# A nanobody against a FaeA-like protein

The starting design is a nanobody that sits on a FaeA-like protein from Enterobacterales, mainly through its CDR2 and CDR3 loops. All structures and binding effects here are computed, not measured, and may be mistaken.

Target sequence: MAELKVTRRESLRLQHALLIALQQLAPSVTNNRLPPQTSWPSTRQLAMALDIGIYRARYLLLDMVRKNHVVVSNSAVNNSLRWFPIEKTIPSPADNSLPDKVINK

Starting design: EVQLVESGGGLVQPGGSLRLSCAASGSISGINFMAWYRQAPGKGRELVAGIFSSGLTNYADSVKGRFTISRDNAKNTLYLQMNSLRPEDTAVYYCAFSRTNSLMASSADYWGQGTLVTVSS

Co-folded model of the target and the binder:
């Protein structure tokens, strides 16, 4: 019970950090059209930015797709799925503790 | 219970135009992504164009500048305007509606039965 609640809170914090990393890495939308999928951040890039495993990053990103915060590419591009932020902000968890590894410096 | 019905396919000469339509035969809620996929003989199914509930669009590189996706929310209808058609565009075209922001065909919740487009001289 308490363990599951802590895990959900940590997942929300990581998803917030993933959205920030996506917004920093993804190219801009022009003419209301998404940029080429080859230019979207890869799972590997996002996993490295947060210093988490690729499978954990993919799991969290797929959950963000279900929540309609993120778009996933129609197939792997250079052996990795690609991700693009569709929503500018995710509602913050109660105490906004972001991983230090996803910061401006 | 909900069916998507494509129309507008046919035989056209290279350089010609066609307009595909896709209408839902029932009430649908929670759709975030509507798209056209195509499948040529001996090939996998590929995304052609998609439109999100936000109005954002995505196009395959092979069709950019030639195809335009649009929708009519009042009629719950999806369109694909296909200009400057080439023999390589020959395929069965399928419309698909999805509740998630996934471009993957496997994530689509509703499919049409397809409409054949043949581009041949």
């Amino acid at each position: 019970m308490a363990e599951l609640k802590v895990t959900r809170r940590e997942s929300l914090r990581l998803q917030h950090a993933l959205l920030i990393a996506l917004q920093q890495l993804a190219p801009s939308v022009t003419n209301n059209r998404l940029p080429p999928q080859t230019s979207w951040p890869s799972t590997r890039q996002l996993a490295m930015a947060l210093d988490i495993g690729i499978y954990r990053a993919r799991y969290l990103l797929l959950d963000m797709v279900r929540k309609n915060h993120v778009v996933v590419s129609n197939s792997a591009v250079n052996n990795s799925l690609r991700w693009f932020p569709i929503e500018k902000t995710i509602p913050s968890p109660a105490d906004n503790s972001l991983p230090d590894k996803v910061i401006n410096k | 219970e909900v069916q998507l019905v494509e129309s507008g396919g046919g035989l056209v000469q290279p350089g010609g135009s066609l307009r595909l339509s896709c209408a839902a035969s029932g009430s649908i809620s929670g759709i975030n992504f509507m798209a056209w996929y195509r499948q040529a003989p001996g090939k996998g199914r590929e995304l052609v164009a998609g439109i999100f509930s936000s109005g954002l669009t995505n196009y395959a590189d092979s069709v950019k500048g030639r195809f335009t996706i649009s929708r009519d929310n009042a009629k719950n209808t999806l369109y694909l305007q296909m200009n400057s058609l080439r023999p390589e565009d020959t395929a069965v075209y399928y419309c698909a509606f999805s509740r998630t922001n996934s471009l993957m065909a496997s994530s689509a919740d509703y499919w049409g039965q397809g409409t054949l487009v043949t581009v041949s001289s």

Numbering runs sequentially along each chain, without an antibody scheme. In CDR2, binder Thr57 pairs its backbone with target Asn32 and Leu34, while binder Phe52 rests against target Leu34, Val71 and Ile86. In CDR3, binder Asn101 and Leu103 form backbone hydrogen bonds with Val72 in a target strand. Every substitution is in the binder, and each step is compared with the current lead, initially the starting design.

## The CDR3 and CDR2 contact patches

Step 1. What does Asn101Asp/Leu103Tyr do in CDR3?

Result: The pair is predicted to weaken binding greatly and is dropped. Asn101 hydrogen-bonds to target Asn68, and Leu103 lies against target Trp40 and Val71, but the variant cannot be placed reliably. A partly buried charge or an oversized ring could be responsible.

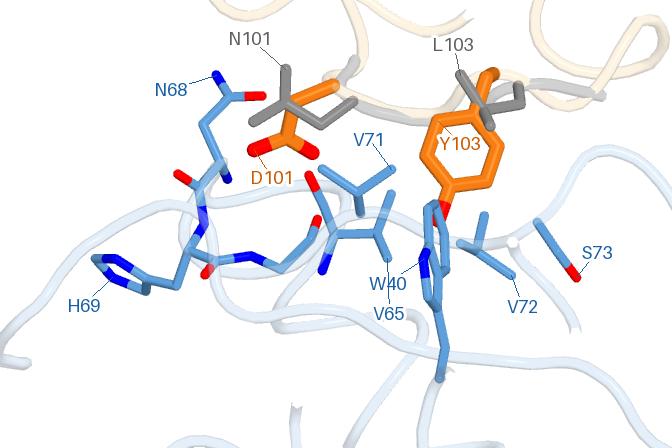
Asn101Asp/Leu103Tyr laid onto the earlier pose near target Trp40, Asn68 and Val71, with old side chains gray, new ones orange and target residues blue. Here and below, any dashes link polar atoms that lie close in one sampled model; the text goes by what most predictions agree on, which may be fewer bonds.

Step 2. How does CDR2 respond to Phe52Tyr/Thr57Ser?

Result: The predicted effect is strongly negative, so the starting design stays. No dependable pose emerges. Tyrosine may push a hydroxyl into the nonpolar patch around target Leu34, or serine may loosen the backbone pairing; this step cannot separate the two.

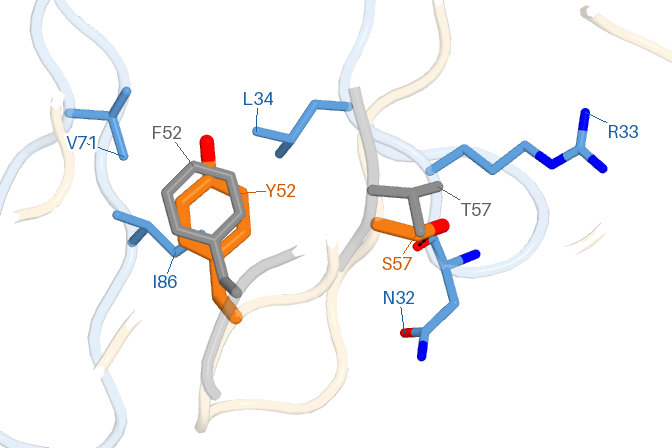
Phe52Tyr/Thr57Ser with target Asn32, Leu34, Val71 and Ile86.

Step 3. What follows from Thr100Ile/Ser102Phe in CDR3?

Result: Together they are predicted to weaken binding, and neither is kept. The original residues only graze the target, whereas both replacements press on target Val65, and Phe102 also on Val72. Binder Leu103, however, loses its backbone bond to target Val72 and its contact with Ser73, suggesting that added bulk pries the loop away.

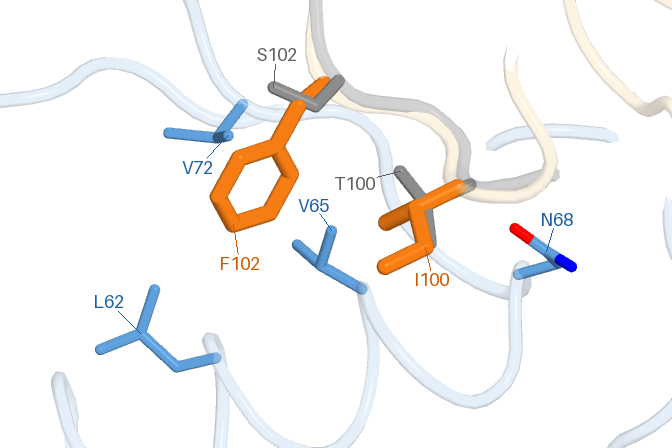
Thr100Ile/Ser102Phe near target Val65 and Val72, with the old binder laid onto the new pose.

## The CDR2 edge and the CDR3 flank

Step 4. How does Asn58Leu fare in CDR2?

Result: It is predicted to strengthen binding and becomes the current lead. Asparagine touches target Leu34; leucine keeps that contact and reaches Trp40, while binder Leu103 gains target Gln37. A nonpolar side chain probably suits these hydrophobic neighbors better than an amide.

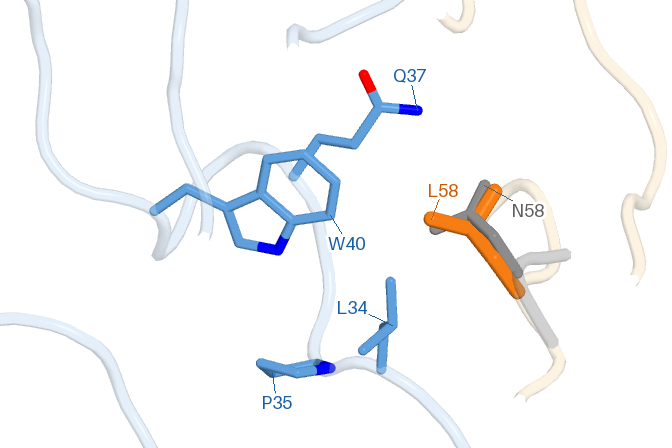
Asn58Leu beside target Leu34, Gln37 and Trp40.

Step 5. What happens next door with Tyr59Arg?

Result: The predicted effect is neutral, and tyrosine stays. Both side chains lie along target Arg33, though arginine brings like charges together. Binder Thr57 also loses a hydrogen bond to target Asn32, and Leu58 leaves target Trp40. The contacts do not explain why this costs so little.

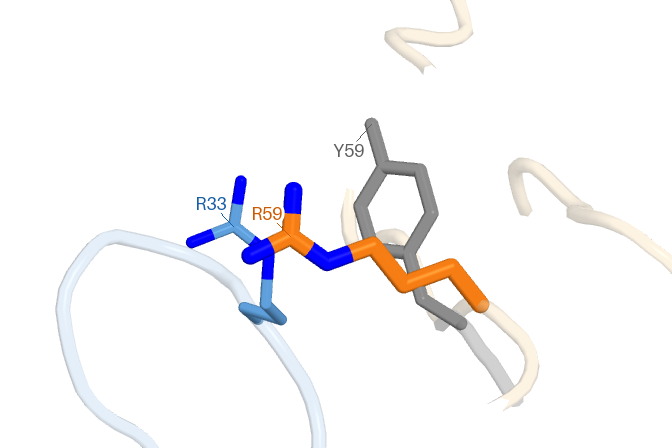
Tyr59Arg beside target Arg33.

Step 6. Does Met104Gln in CDR3 make a difference?

Result: Predicted binding is about the same, so methionine remains. Glutamine retains target Asn74 but gives up Leu81, and binder Phe52 slips from target Ile86. The Leu81 contact appears dispensable.

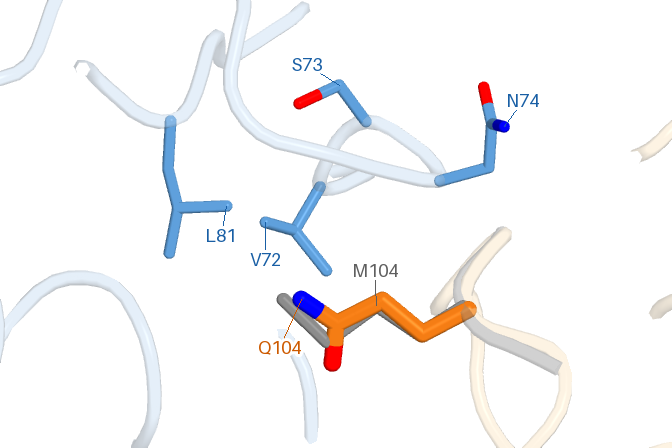
Met104Gln near target Asn74 and Leu81.

## Around the target strand

Step 7. What is the effect of Asn101Leu?

Result: This substitution is predicted to strengthen binding and is carried forward. Leucine gives up the hydrogen bonds to target Asn68 but still touches it and Val71, adds Val70 and Ile86, and preserves the backbone bond to Val72. Covering this largely nonpolar surface seems to outweigh both the lost bonds and the lapse of step 4's new contacts.

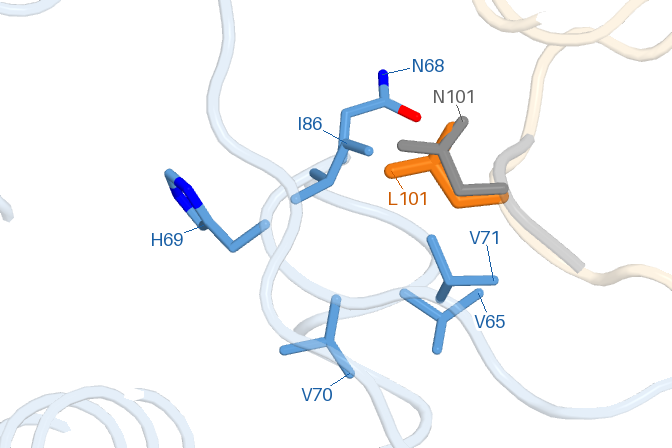
Asn101Leu among target Asn68, Val70, Val71 and Ile86.

Step 8. And Thr100Asn, immediately beside it?

Result: No real change in binding is predicted, and the current lead stands. Threonine brushes target Val65 and Asn68, while asparagine settles more firmly against Val65. A polar amide probably gains little from touching valine.

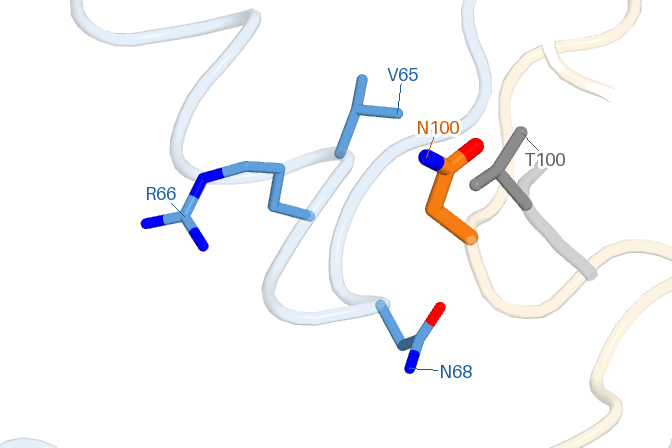
Thr100Asn near target Val65, Arg66 and Asn68.

Step 9. What does Leu103Asp do?

Result: It is predicted to weaken binding severely and is discarded. Leucine fits against target Trp40, Val71, Ser73 and Asn74; with aspartate, the pose becomes uncertain. Stripping water from a carboxylate beside tryptophan and valine is likely to be costly.

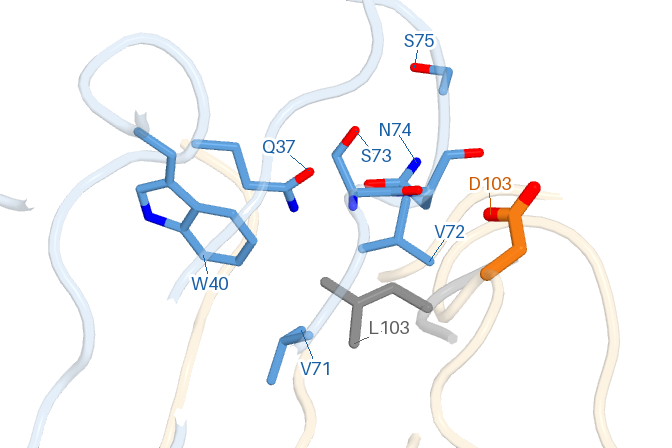
Leu103Asp laid onto the earlier pose, near target Trp40, Val71, Ser73 and Asn74.

Step 10. How does Phe52Leu play out in CDR2?

Result: The predicted effect is positive, and Leu52 joins the current lead. Phenylalanine here touches target Leu34 and Val71, whereas leucine meets Ile86 instead. A smaller hydrophobic group may fit more comfortably, though the contacts alone do not account for the gain.

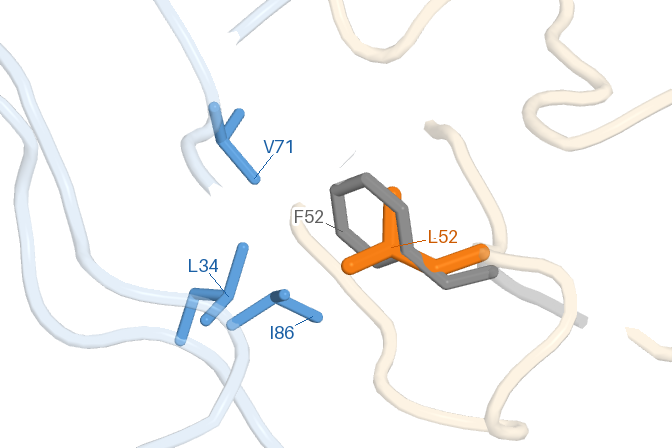
Phe52Leu among target Leu34, Val71 and Ile86.

Step 11. What comes of Ser102Val?

Result: Valine is predicted to weaken binding sharply, so serine stays. Serine skims target Val65 and Val72, while valine bears on Val72. Meanwhile binder Asn32 loses target Asn68, Thr100 loses target Arg66, and Leu101 loses target Val70. As in step 3, a larger residue here seems to disturb its neighbors.

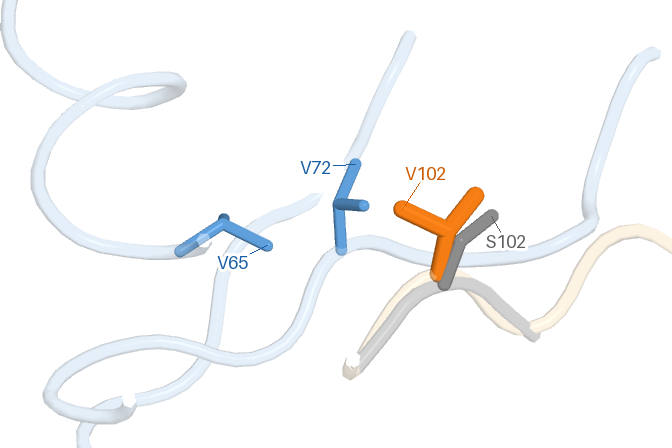
Ser102Val near target Val65 and Val72, with the old binder laid onto the new pose.

## CDR3 and its neighboring loops

Step 12. What does Leu101Phe/Ser107Asp bring?

Result: The combination is predicted to strengthen binding, and both substitutions are kept. Phenylalanine holds leucine's contacts with target Asn68, Val71, Val72 and Ile86, but not Val70. Binder Leu52 gains target Thr89, while binder Asn32 and Thr100 lose contacts. Position 107 has no lasting target contact before or after, which makes the ring the more visible explanation, but neither change is isolated.

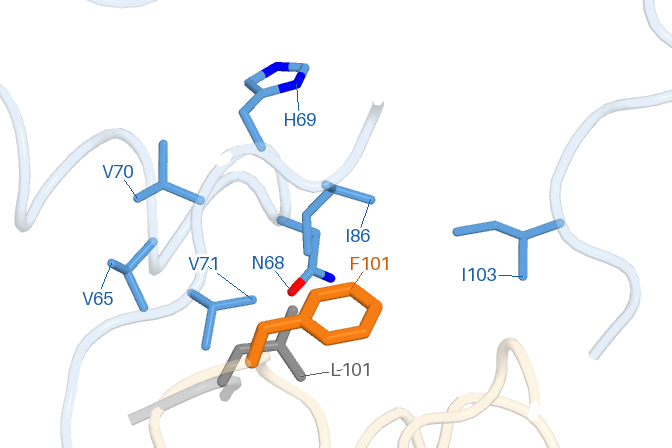
Leu101Phe near target Asn68, Val71 and Ile86.

Step 13. How does Phe101Met compare?

Result: The predicted effect is negative, and Phe101 remains. Methionine reaches the same target residues, but the nanobody shifts, and its Leu52 and Leu56 leave target Thr89. A flexible chain may brace the pose less well than a ring.

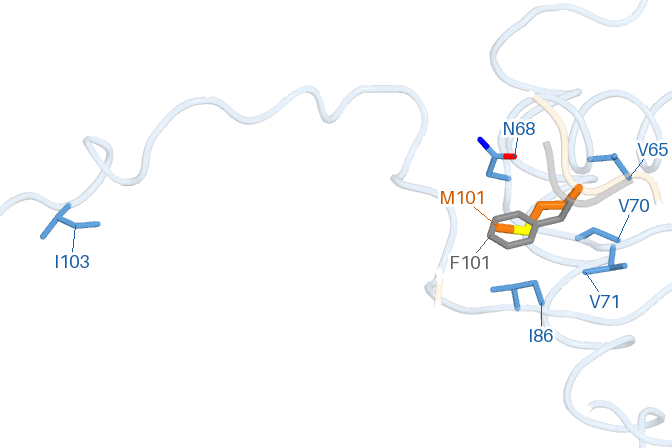
Phe101Met near target Asn68, Val71 and Ile86.

Step 14. What about Gly55Ser/Thr100Ser, spanning CDR2 and CDR3?

Result: This pair is predicted to weaken binding and is set aside. Position 55 keeps its backbone bond to target Asn32, and position 100 still grazes target Val65 and Asn68, though no longer Arg66. These small differences leave the decline unexplained; CDR2 might need glycine's backbone freedom.

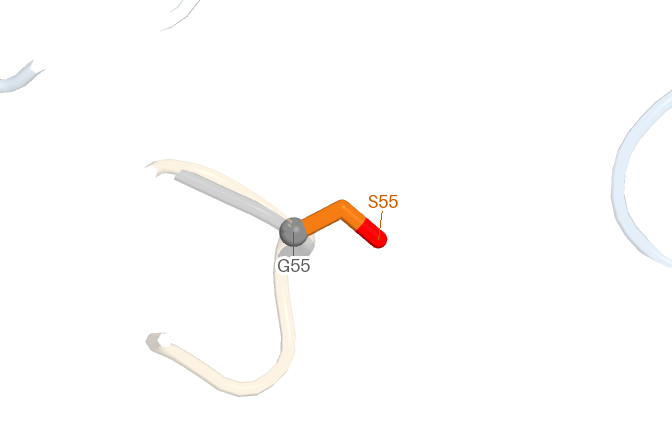
Gly55Ser, with no target residue close enough to be drawn.

Step 15. What happens with Phe101Asn, which restores the starting residue?

Result: The reversal is predicted to weaken binding, leaving the current lead in place. Asparagine still touches target Val71 and Ile86, and both it and binder Asn32 now hydrogen-bond to target Asn68. As in step 7, these bonds seem worth less than broad nonpolar coverage.

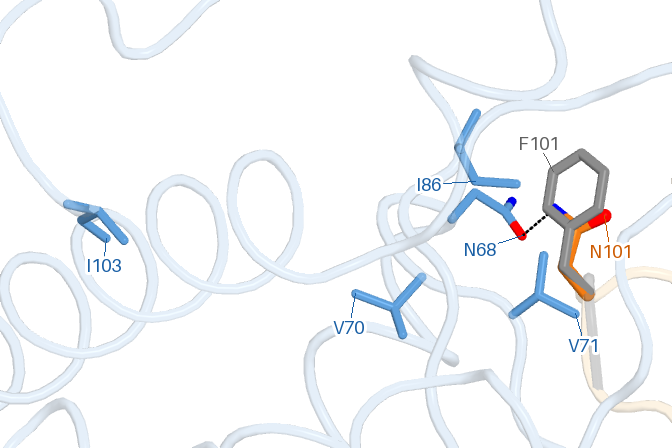
Phe101Asn near target Asn68, Val71 and Ile86.

Step 16. Does Ile31Pro in CDR1 matter?

Result: The predicted effect is negligible, and isoleucine is retained. Isoleucine has no persistent target contact, whereas proline meets target Asn68. The pose moves: binder Thr100 gains target Arg66, but CDR2 loses contacts with target Leu34 and Thr89. Gains and losses may cancel.

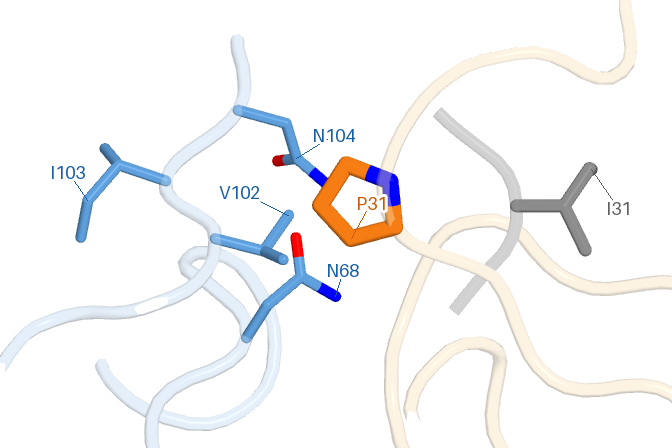
Ile31Pro near target Asn68 and Ile103, with the old binder laid onto the new pose.

Step 17. How does the design respond to Phe101Asn/Leu103Ala?

Result: The predicted effect is strongly negative, and the pair is dropped. Asn101 behaves as in step 15. Alanine keeps the backbone bond to target Val72 but cannot reach Trp40 or Val71, and the shifted CDR2 loses contacts with target Leu34 and Thr89. The decline exceeds that from Phe101Asn alone, implicating the missing leucine side chain.

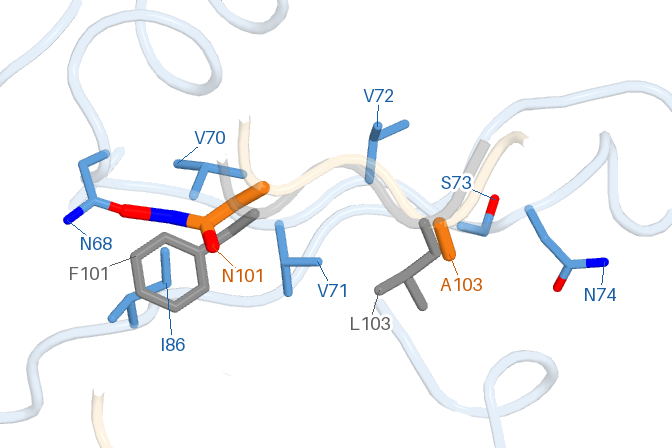
Phe101Asn/Leu103Ala along target Asn68, Val71, Val72 and Ile86.

Step 18. What does Phe101Tyr change?

Result: Binding is predicted to stay about level, so phenylalanine is kept. Tyrosine makes the same contacts with target Asn68, Val71, Val72 and Ile86. Its ring apparently does the same job, with the hydroxyl tolerated.

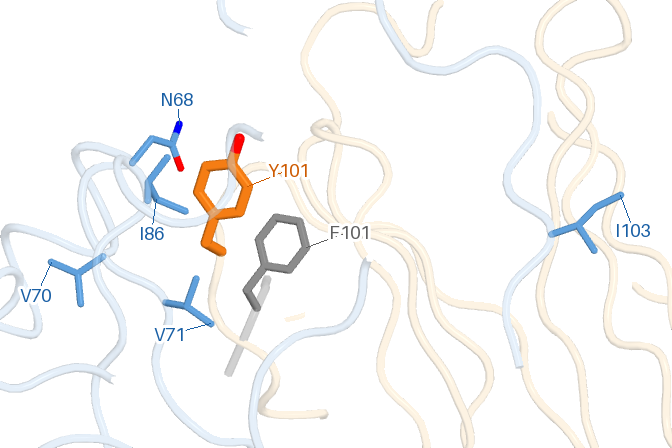
Phe101Tyr near target Asn68, Val71 and Ile86.

Step 19. What is the outcome of Leu103Pro?

Result: Proline is predicted to weaken binding drastically and is not adopted. No trustworthy pose is found. Proline lacks a backbone NH, which could disrupt pairing with target Val72, and it probably cannot match leucine's reach toward Trp40.

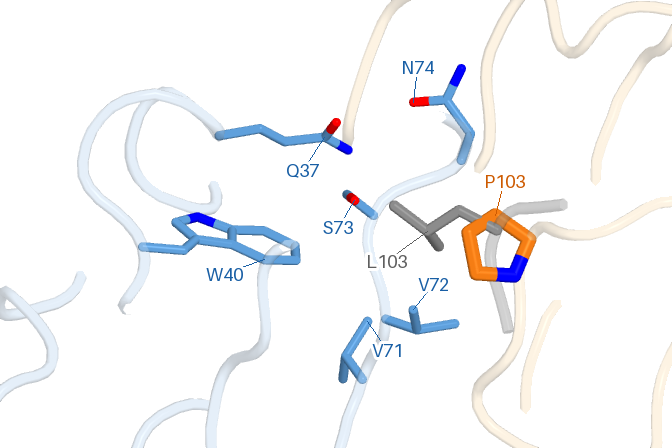
Leu103Pro laid onto the earlier pose, near target Trp40, Val71 and Val72.

## What the target wants

The best design comes from step 12 and carries Phe52Leu/Asn58Leu/Asn101Phe/Ser107Asp. It has a confidently modelled interface and is predicted to bind far more strongly than the starting design.

Final design: EVQLVESGGGLVQPGGSLRLSCAASGSISGINFMAWYRQAPGKGRELVAGILSSGLTLYADSVKGRFTISRDNAKNTLYLQMNSLRPEDTAVYYCAFSRTFSLMASDADYWGQGTLVTVSS

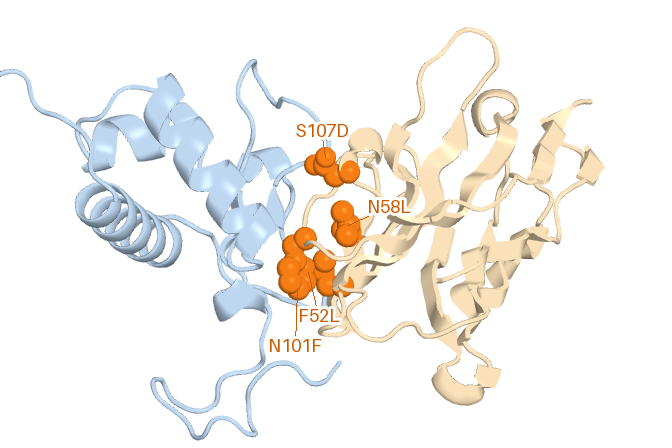
The whole final complex, with the target pale blue, the binder pale orange and side chains that differ from the start as orange spheres.

The predictions favor hydrophobic side chains arranged around backbone hydrogen bonds. In CDR3, binder positions 101 and 103 pair with target Val72. Position 101 does well with phenylalanine or tyrosine against target Asn68, Val71 and Ile86, and less well with methionine or asparagine. Position 103 favors leucine against target Trp40 and Val71; every variant replacing it fares much worse. Between them, the small Ser102 is preferred.

In CDR2, the predictions favor leucine at binder positions 52 and 58, around target Leu34. Gly55 and Thr57, which bond to the target loop at Asn32, seem worth preserving, although each is changed only in a pair. Binder positions 31, 59, 100 and 104 each tolerate a substitution without benefit, and the contribution of Asp107 is unresolved. The main things to avoid, on these predictions, are extra bulk at 102 and a charged, shortened or proline residue at 103.